# Nanobody substitutions against a universal stress protein

The starting design is a nanobody (VHH) that settles into no reliable position on its target, a universal stress protein from Pseudomonadota. All structures and binding effects described here are computed, not measured.

Target sequence: MLGTRILVAYDGAELSAKALDIALQQLRENPQISVDVVFVEEVAPLRTGVEVVDEDIQCQRDAIFNQLRDKVAAVEMVKLHRLRGQNVSYVLLRFAEEHNCNLIVLGSRGLTGIREFLGSVSHAVVQHSLVPVLIIK

Starting design: QVQLVETGGGLVQPGGSLRLSCAASGFTFLFYEMGWARQVPGKGLEWVSRIMEGVPPYYQDSVKGRFTISRDNAKSTVYLQMNSLKPEDTAVYYCAKSDIDDGEIKWLWGQGTQVTVSS

Folding the sequences together gives this model.
Amino acid sequence: MLGTRILVAYDGAELSAKALDIALQQLRENPQISVDVVFVEEVAPLRTGVEVVDEDIQCQRDAIFNQLRDKVAAVEMVKLHRLRGQNVSYVLLRFAEEHNCNLIVLGSRGLTGIREFLGSVSHAVVQHSLVPVLIIK
Amino acid sequence: QVQLVETGGGLVQPGGSLRLSCAASGFTFLFYEMGWARQVPGKGLEWVSRIMEGVPPYYQDSVKGRFTISRDNAKSTVYLQMNSLKPEDTAVYYCAKSDIDDGEIKWLWGQGTQVTVSS
Repeated sequence: MLGTRILVAYDGAELSAKALDIALQQLRENPQISVDVVFVEEVAPLRTGVEVVDEDIQCQRDAIFNQLRDKVAAVEMVKLHRLRGQNVSYVLLRFAEEHNCNLIVLGSRGLTGIREFLGSVSHAVVQHSLVPVLIIK
Repeated sequence: QVQLVETGGGLVQPGGSLRLSCAASGFTFLFYEMGWARQVPGKGLEWVSRIMEGVPPYYQDSVKGRFTISRDNAKSTVYLQMNSLKPEDTAVYYCAKSDIDDGEIKWLWGQGTQVTVSS
């Protein structure tokens, strides 16, 4: 058993959905595990005094979050979090610290499908995490 | 037990400079947005500047070009260099640390340090 307070980073991409499924399987095998599923909306710096919301991006974010909520609605030990931040990896890392998560699970790449070994978020989480990290390929 | 300890306030002439420091402990400094807010006499609390690793700093318009925020991650310290000070910069300056509570960004504040700009 790799962890008992699991943070799953979710962005709607196939690998993050796989990461979630793996965590849910661990929970089924050990019901004492808790899972925090974290969806982070990356935001621009708040400099203008007028917030402009791109409707296409907001629609995509809402669709992803609604699909996620529906997927985990019946799973009591799963908590869903919709967070915002200027640096996605640091939002994840501080969430793990504040909620005493002892394992972070995330996909190796995000929505862009970049062919790199690790996407920018997963690379930064691996580099700075104080707890074990499980990268899903 | 998060602690934020501000130093460097004081009395200064118009056009002068001060450097505020905020020593932080009890959390992993790198992960958090830090900032400075001020309370001008007779007014509410207003943001002065904020800084997050890897993100360009925020400054309110009235201090741009005069104030510089920086952080030293090895010392867990955030600074505010205040140049070309004006009487309207007179305020209590508070160090701030971001926090996450139930999906909302919340802020933890230090005790504050008085800056007085007077001829």

Numbering is sequential along each chain and follows no antibody scheme. Residues belong to the binder unless identified as the target's.

## Step 1: L30W

L30, in CDR1, has no assignable contacts in the starting design. Tryptophan here is a predicted loss, so the start remains the running best. The variant also lacks a dependable pose, leaving the result unexplained.

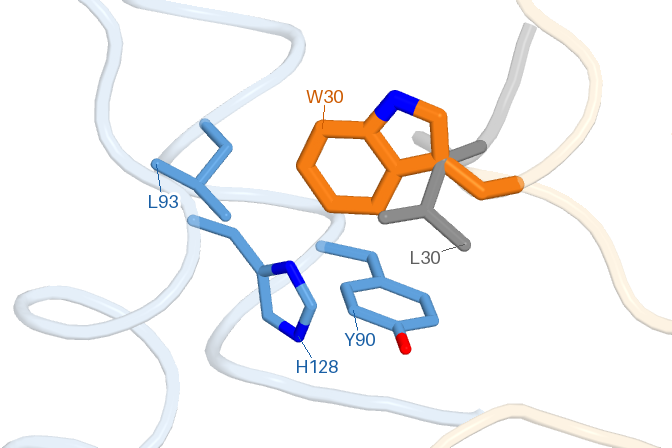
L30W is shown with the old side chain in gray, the new one in orange and target residues Y90, L93 and H128 in blue. Dashes in these pictures mark polar contacts in a single prediction; the text follows the consensus of the predictions, so the two can differ.

## Step 2: M52E

M52, in CDR2, likewise has no defined partners. Glutamate brings a large predicted gain and is carried forward. The binder now takes a defined pose, in which E52 forms a hydrogen bond to target Q86 and a salt bridge with target R94. The carboxylate probably supplies a polar anchor that methionine cannot.

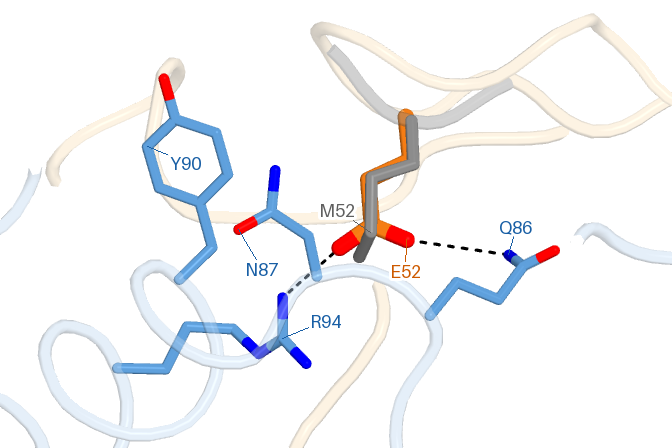
M52E is shown with target Q86, N87, Y90 and R94.

## Step 3: F31I and Y58V

F31, in CDR1, rests against target Y90, L93, R94 and H128, with a backbone hydrogen bond to that arginine. Y58, in CDR2, grazes target L46. The pair of substitutions comes out behind in the prediction and is dropped.

I31 keeps the old contacts except target H128, and V58 has no lasting partner. Y32 gains packing against target E97, but L30 loses target Y90 and E52 its bond to target Q86. The missing ring at position 31 may matter, although neither substitution is isolated.

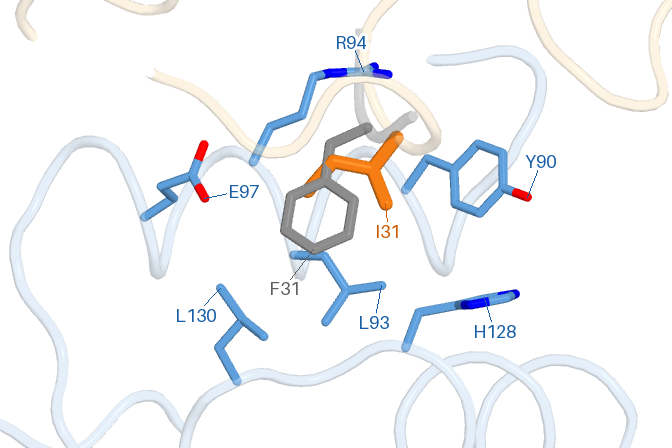
F31I is shown with target Y90, L93, R94, E97, H128 and L130.

## Step 4: Y32K

Y32, in CDR1, lies against target R94 and E98 and hydrogen-bonds to target E97 and E98, all on one helix. Lysine is predicted to be highly damaging, and Y32 stays. The variant can no longer be placed reliably. Despite the nearby glutamates, a flexible positive side chain seems unable to replace tyrosine's ring and hydroxyl.

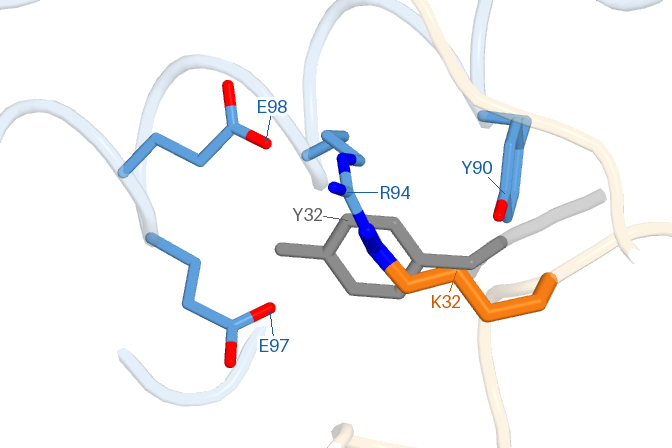
Y32K is shown with target Y90, R94, E97 and E98.

## Step 5: G103D

G103, in CDR3, only brushes target R82 and L83. Aspartate comes out far ahead in the prediction and joins E52 in the running best. D103 hydrogen-bonds to target H81 and sits against target H81 and L83. Its short polar side chain likely gives the loop a hold on this target strand.

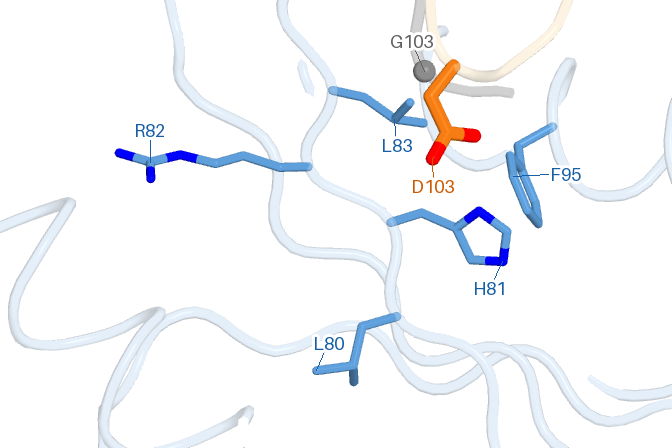
G103D is shown with target L80, H81, R82, L83 and F95.

## Step 6: Y58I and D103L

Y58 makes glancing contact with target L46, while D103 engages target H81 and L83. Replacing both gives a large predicted loss, and neither substitution is kept.

I58 merely skims target R47, and L103 target R84. The bond to target H81 is gone, as are F31's packing with target L130, E52's bond to target Q86 and V55's contact with target P45. Losing the aspartate is a plausible cause given step 5, but Y58I may contribute.

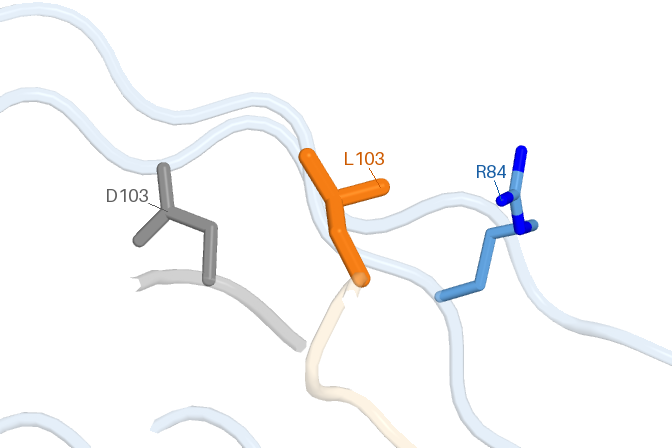
D103L is shown near target R84, with the old binder laid onto the new pose.

## Step 7: E52T

E52 links target Q86 and R94. Threonine falls far behind in the prediction, so glutamate remains. T52 makes only faint contact with target Q86 and N87. I100 gains packing against target R94, while F31 loses target Y90. Threonine is polar, but probably lacks the reach and charge this position needs.

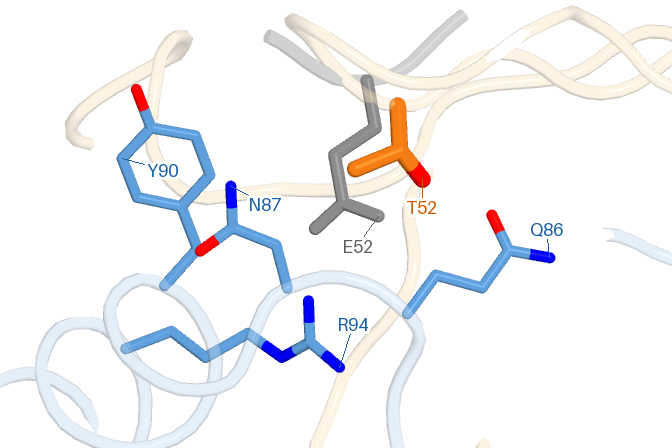
E52T is shown with target Q86, N87, Y90 and R94.

## Step 8: T28M

T28, in CDR1, makes backbone and side-chain hydrogen bonds to target E97 and rests on target L130. Methionine is predicted to be strongly damaging and is set aside. M28 keeps the backbone bond and lies against both residues, but the side-chain bond disappears and F31 loses target L130. Added nonpolar contact apparently cannot make up for threonine's hydroxyl.

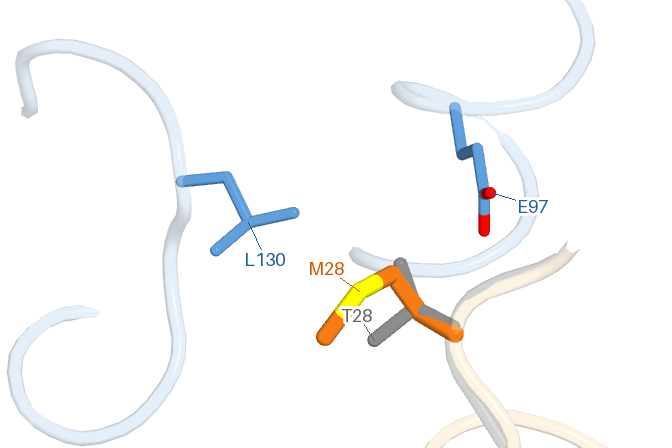
T28M is shown with target E97 and L130.

## Step 9: F27K

F27, in CDR1, scarcely reaches target E97. Lysine produces a large predicted loss, leaving the running best unchanged. K27 lies against target E97 and E98 without forming a salt bridge, and E53 gains a backbone hydrogen bond to target N87. However, T28 and F31 both lose target L130, and K97 loses its salt bridge with target E98. The phenylalanine may help hold CDR1 in shape.

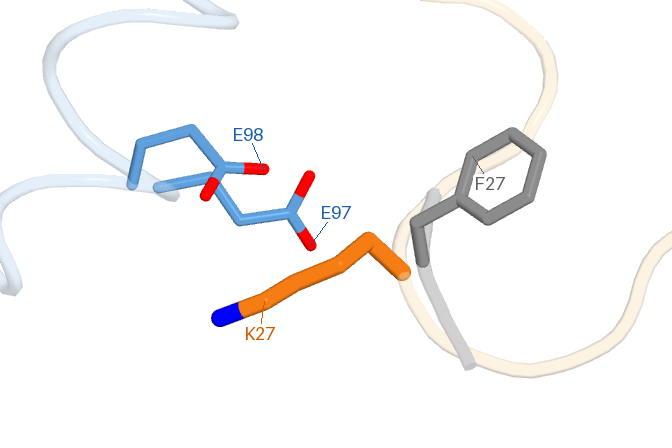
F27K is shown with target E97 and E98.

## Step 10: E53F

E53, in CDR2, leans on target Y90. The prediction puts phenylalanine far behind, and E53 is retained. F53 still meets target Y90 and adds a backbone hydrogen bond to target N87, so the contacts do not explain the loss.

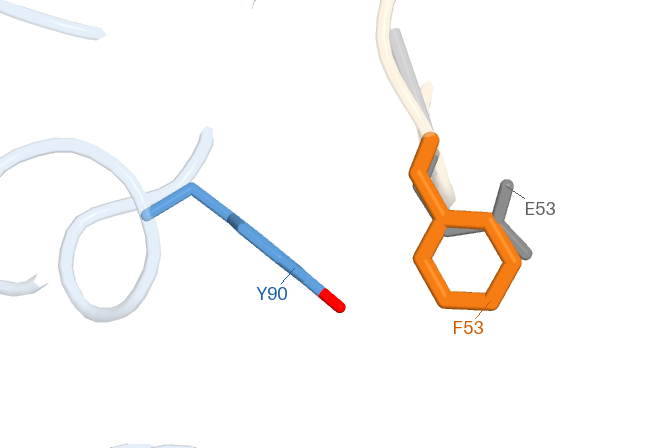
E53F is shown with target Y90.

## Step 11: T28Q

T28 hydrogen-bonds to target E97 and contacts target L130. A large predicted loss follows from glutamine, so threonine stays. Q28 touches both residues but bonds to neither. F31 also loses target L130, while Y32's packing and K97's salt bridge with target E98 disappear. Together with step 8, this suggests that a short hydroxyl-bearing side chain fits where longer ones do not.

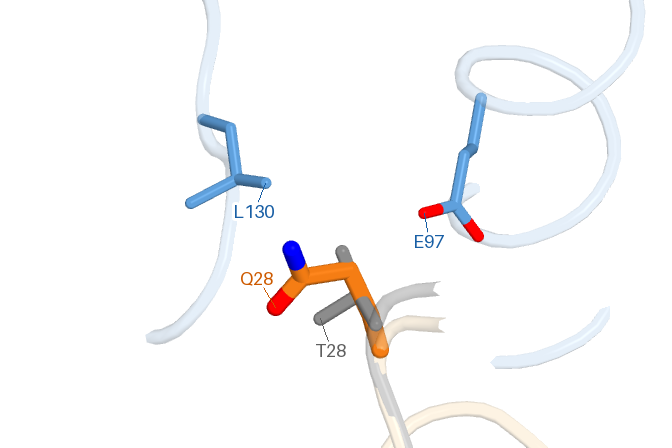
T28Q is shown with target E97 and L130.

## Step 12: D99Y and I105E

In CDR3, D99 sits close to the like-charged target E98, and I105 grazes target R84. The pair of substitutions is predicted to be advantageous, and both enter the running best.

Y99 only brushes target E98, E105 has no persistent contact, and I100 gains packing against target L83. Relief of charge repulsion is a plausible reason, but the contributions of the two substitutions cannot be separated.

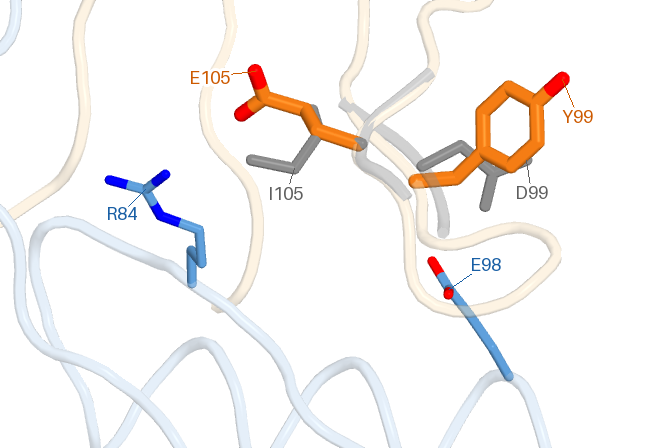
D99Y and I105E are shown with target R84 and E98.

## Step 13: F31Y

F31 nestles among target Y90, L93, R94, H128 and L130. Tyrosine is predicted to be tolerated, with no clear change, so F31 stays. Y31 keeps the backbone bond to target R94, lies against target Y90, L93, E97 and H128, and hydrogen-bonds to the backbone of target H128 and L130. These new bonds may offset the lost packing with target R94 and L130.

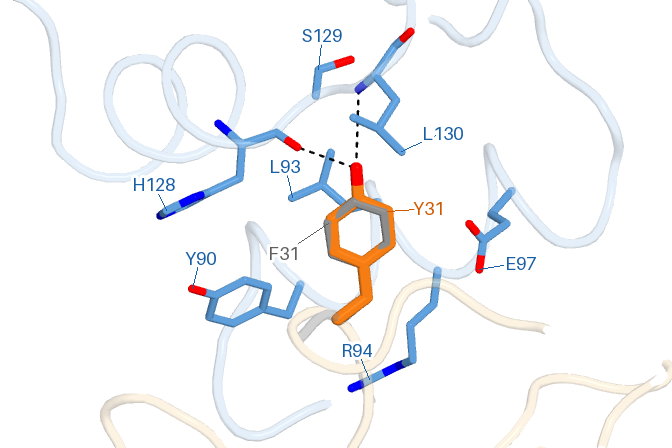
F31Y is shown with target Y90, L93, R94, E97, H128, S129 and L130.

## Step 14: Y99H

Y99 has only marginal contact with target E98. Histidine comes out about level in the prediction, and the running best keeps Y99. H99 touches target E98 just as lightly, while Y32 loses its hydrogen bond to that residue. Position 99 seems not to need tyrosine specifically, consistent with the idea that avoiding negative charge matters more.

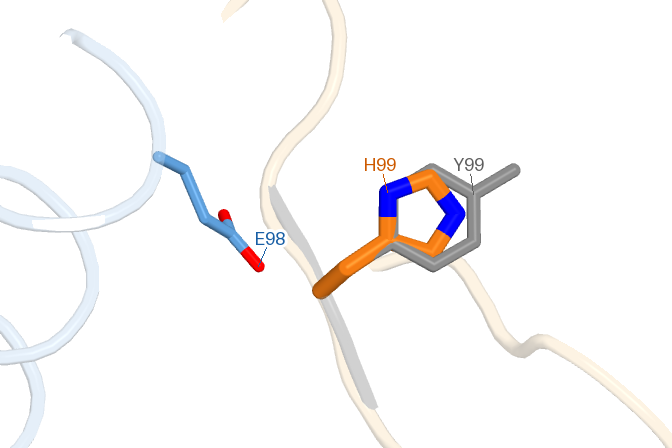
Y99H is shown with target E98.

## Step 15: E52M and D103G

E52 engages target Q86 and R94, and D103 engages target H81 and L83. Restoring both starting residues is predicted to be severely damaging, and the acidic pair is kept. M52 rests against target N87, and G103 hardly reaches target R82 and L83. Loss of the polar anchors is the likely cause, in line with their separate gains in steps 2 and 5.

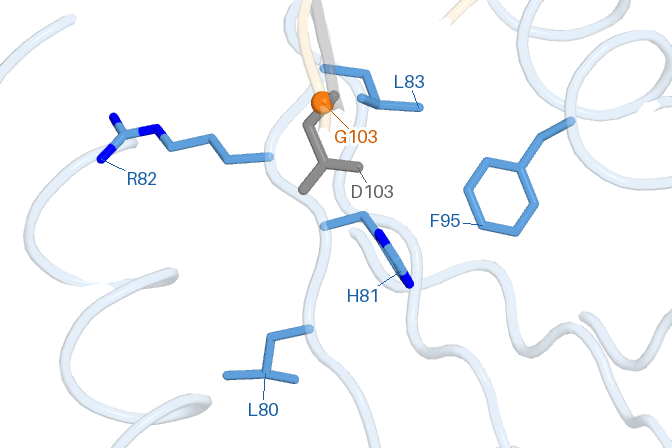
D103G is shown with target L80, H81, R82, L83 and F95.

## The design with M52E, D99Y, G103D and I105E

The overall best carries these four substitutions. It comes out far ahead of the start in the prediction and has a confidently modelled interface.

Final design: QVQLVETGGGLVQPGGSLRLSCAASGFTFLFYEMGWARQVPGKGLEWVSRIEEGVPPYYQDSVKGRFTISRDNAKSTVYLQMNSLKPEDTAVYYCAKSYIDDDEEKWLWGQGTQVTVSS

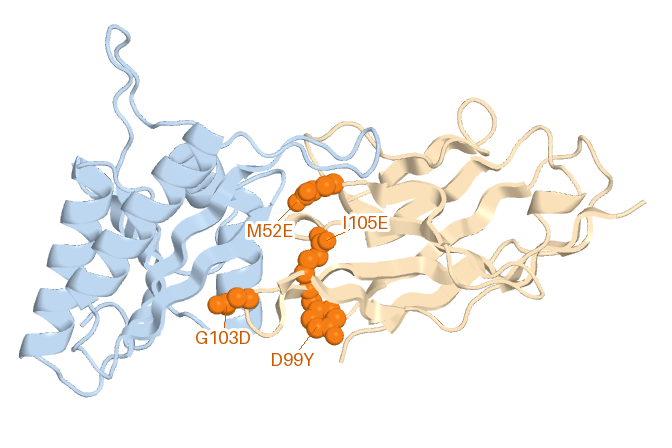
The whole final complex is shown with the target in pale blue, the binder in pale orange and the side chains from M52E, D99Y, G103D and I105E as orange spheres.

## What this target wants from a binder

The predictions favor two acidic anchors: a glutamate at position 52 that reaches target Q86 and R94, and an aspartate at 103 that bonds to target H81. In CDR1, they favor a small hydroxyl-bearing residue at 28 for target E97, phenylalanine or tyrosine at 31 for the patch around target Y90, L93 and H128, and tyrosine at 32 for target E97 and E98.

L30, E53, V55, Y58 and I100 add packing in the model, and K97 pairs with target E98. An uncharged residue at 99 appears suitable, although the predicted gain from removing aspartate is seen only together with I105E.

The predictions argue against removing the acidic anchors, lengthening the side chain at 28, placing phenylalanine at 53, or exchanging the aromatic residues at 27 and 32 for lysine, even beside target glutamates. Valine and isoleucine at 58 appear only in pairs with predicted losses, so their own effects remain uncertain.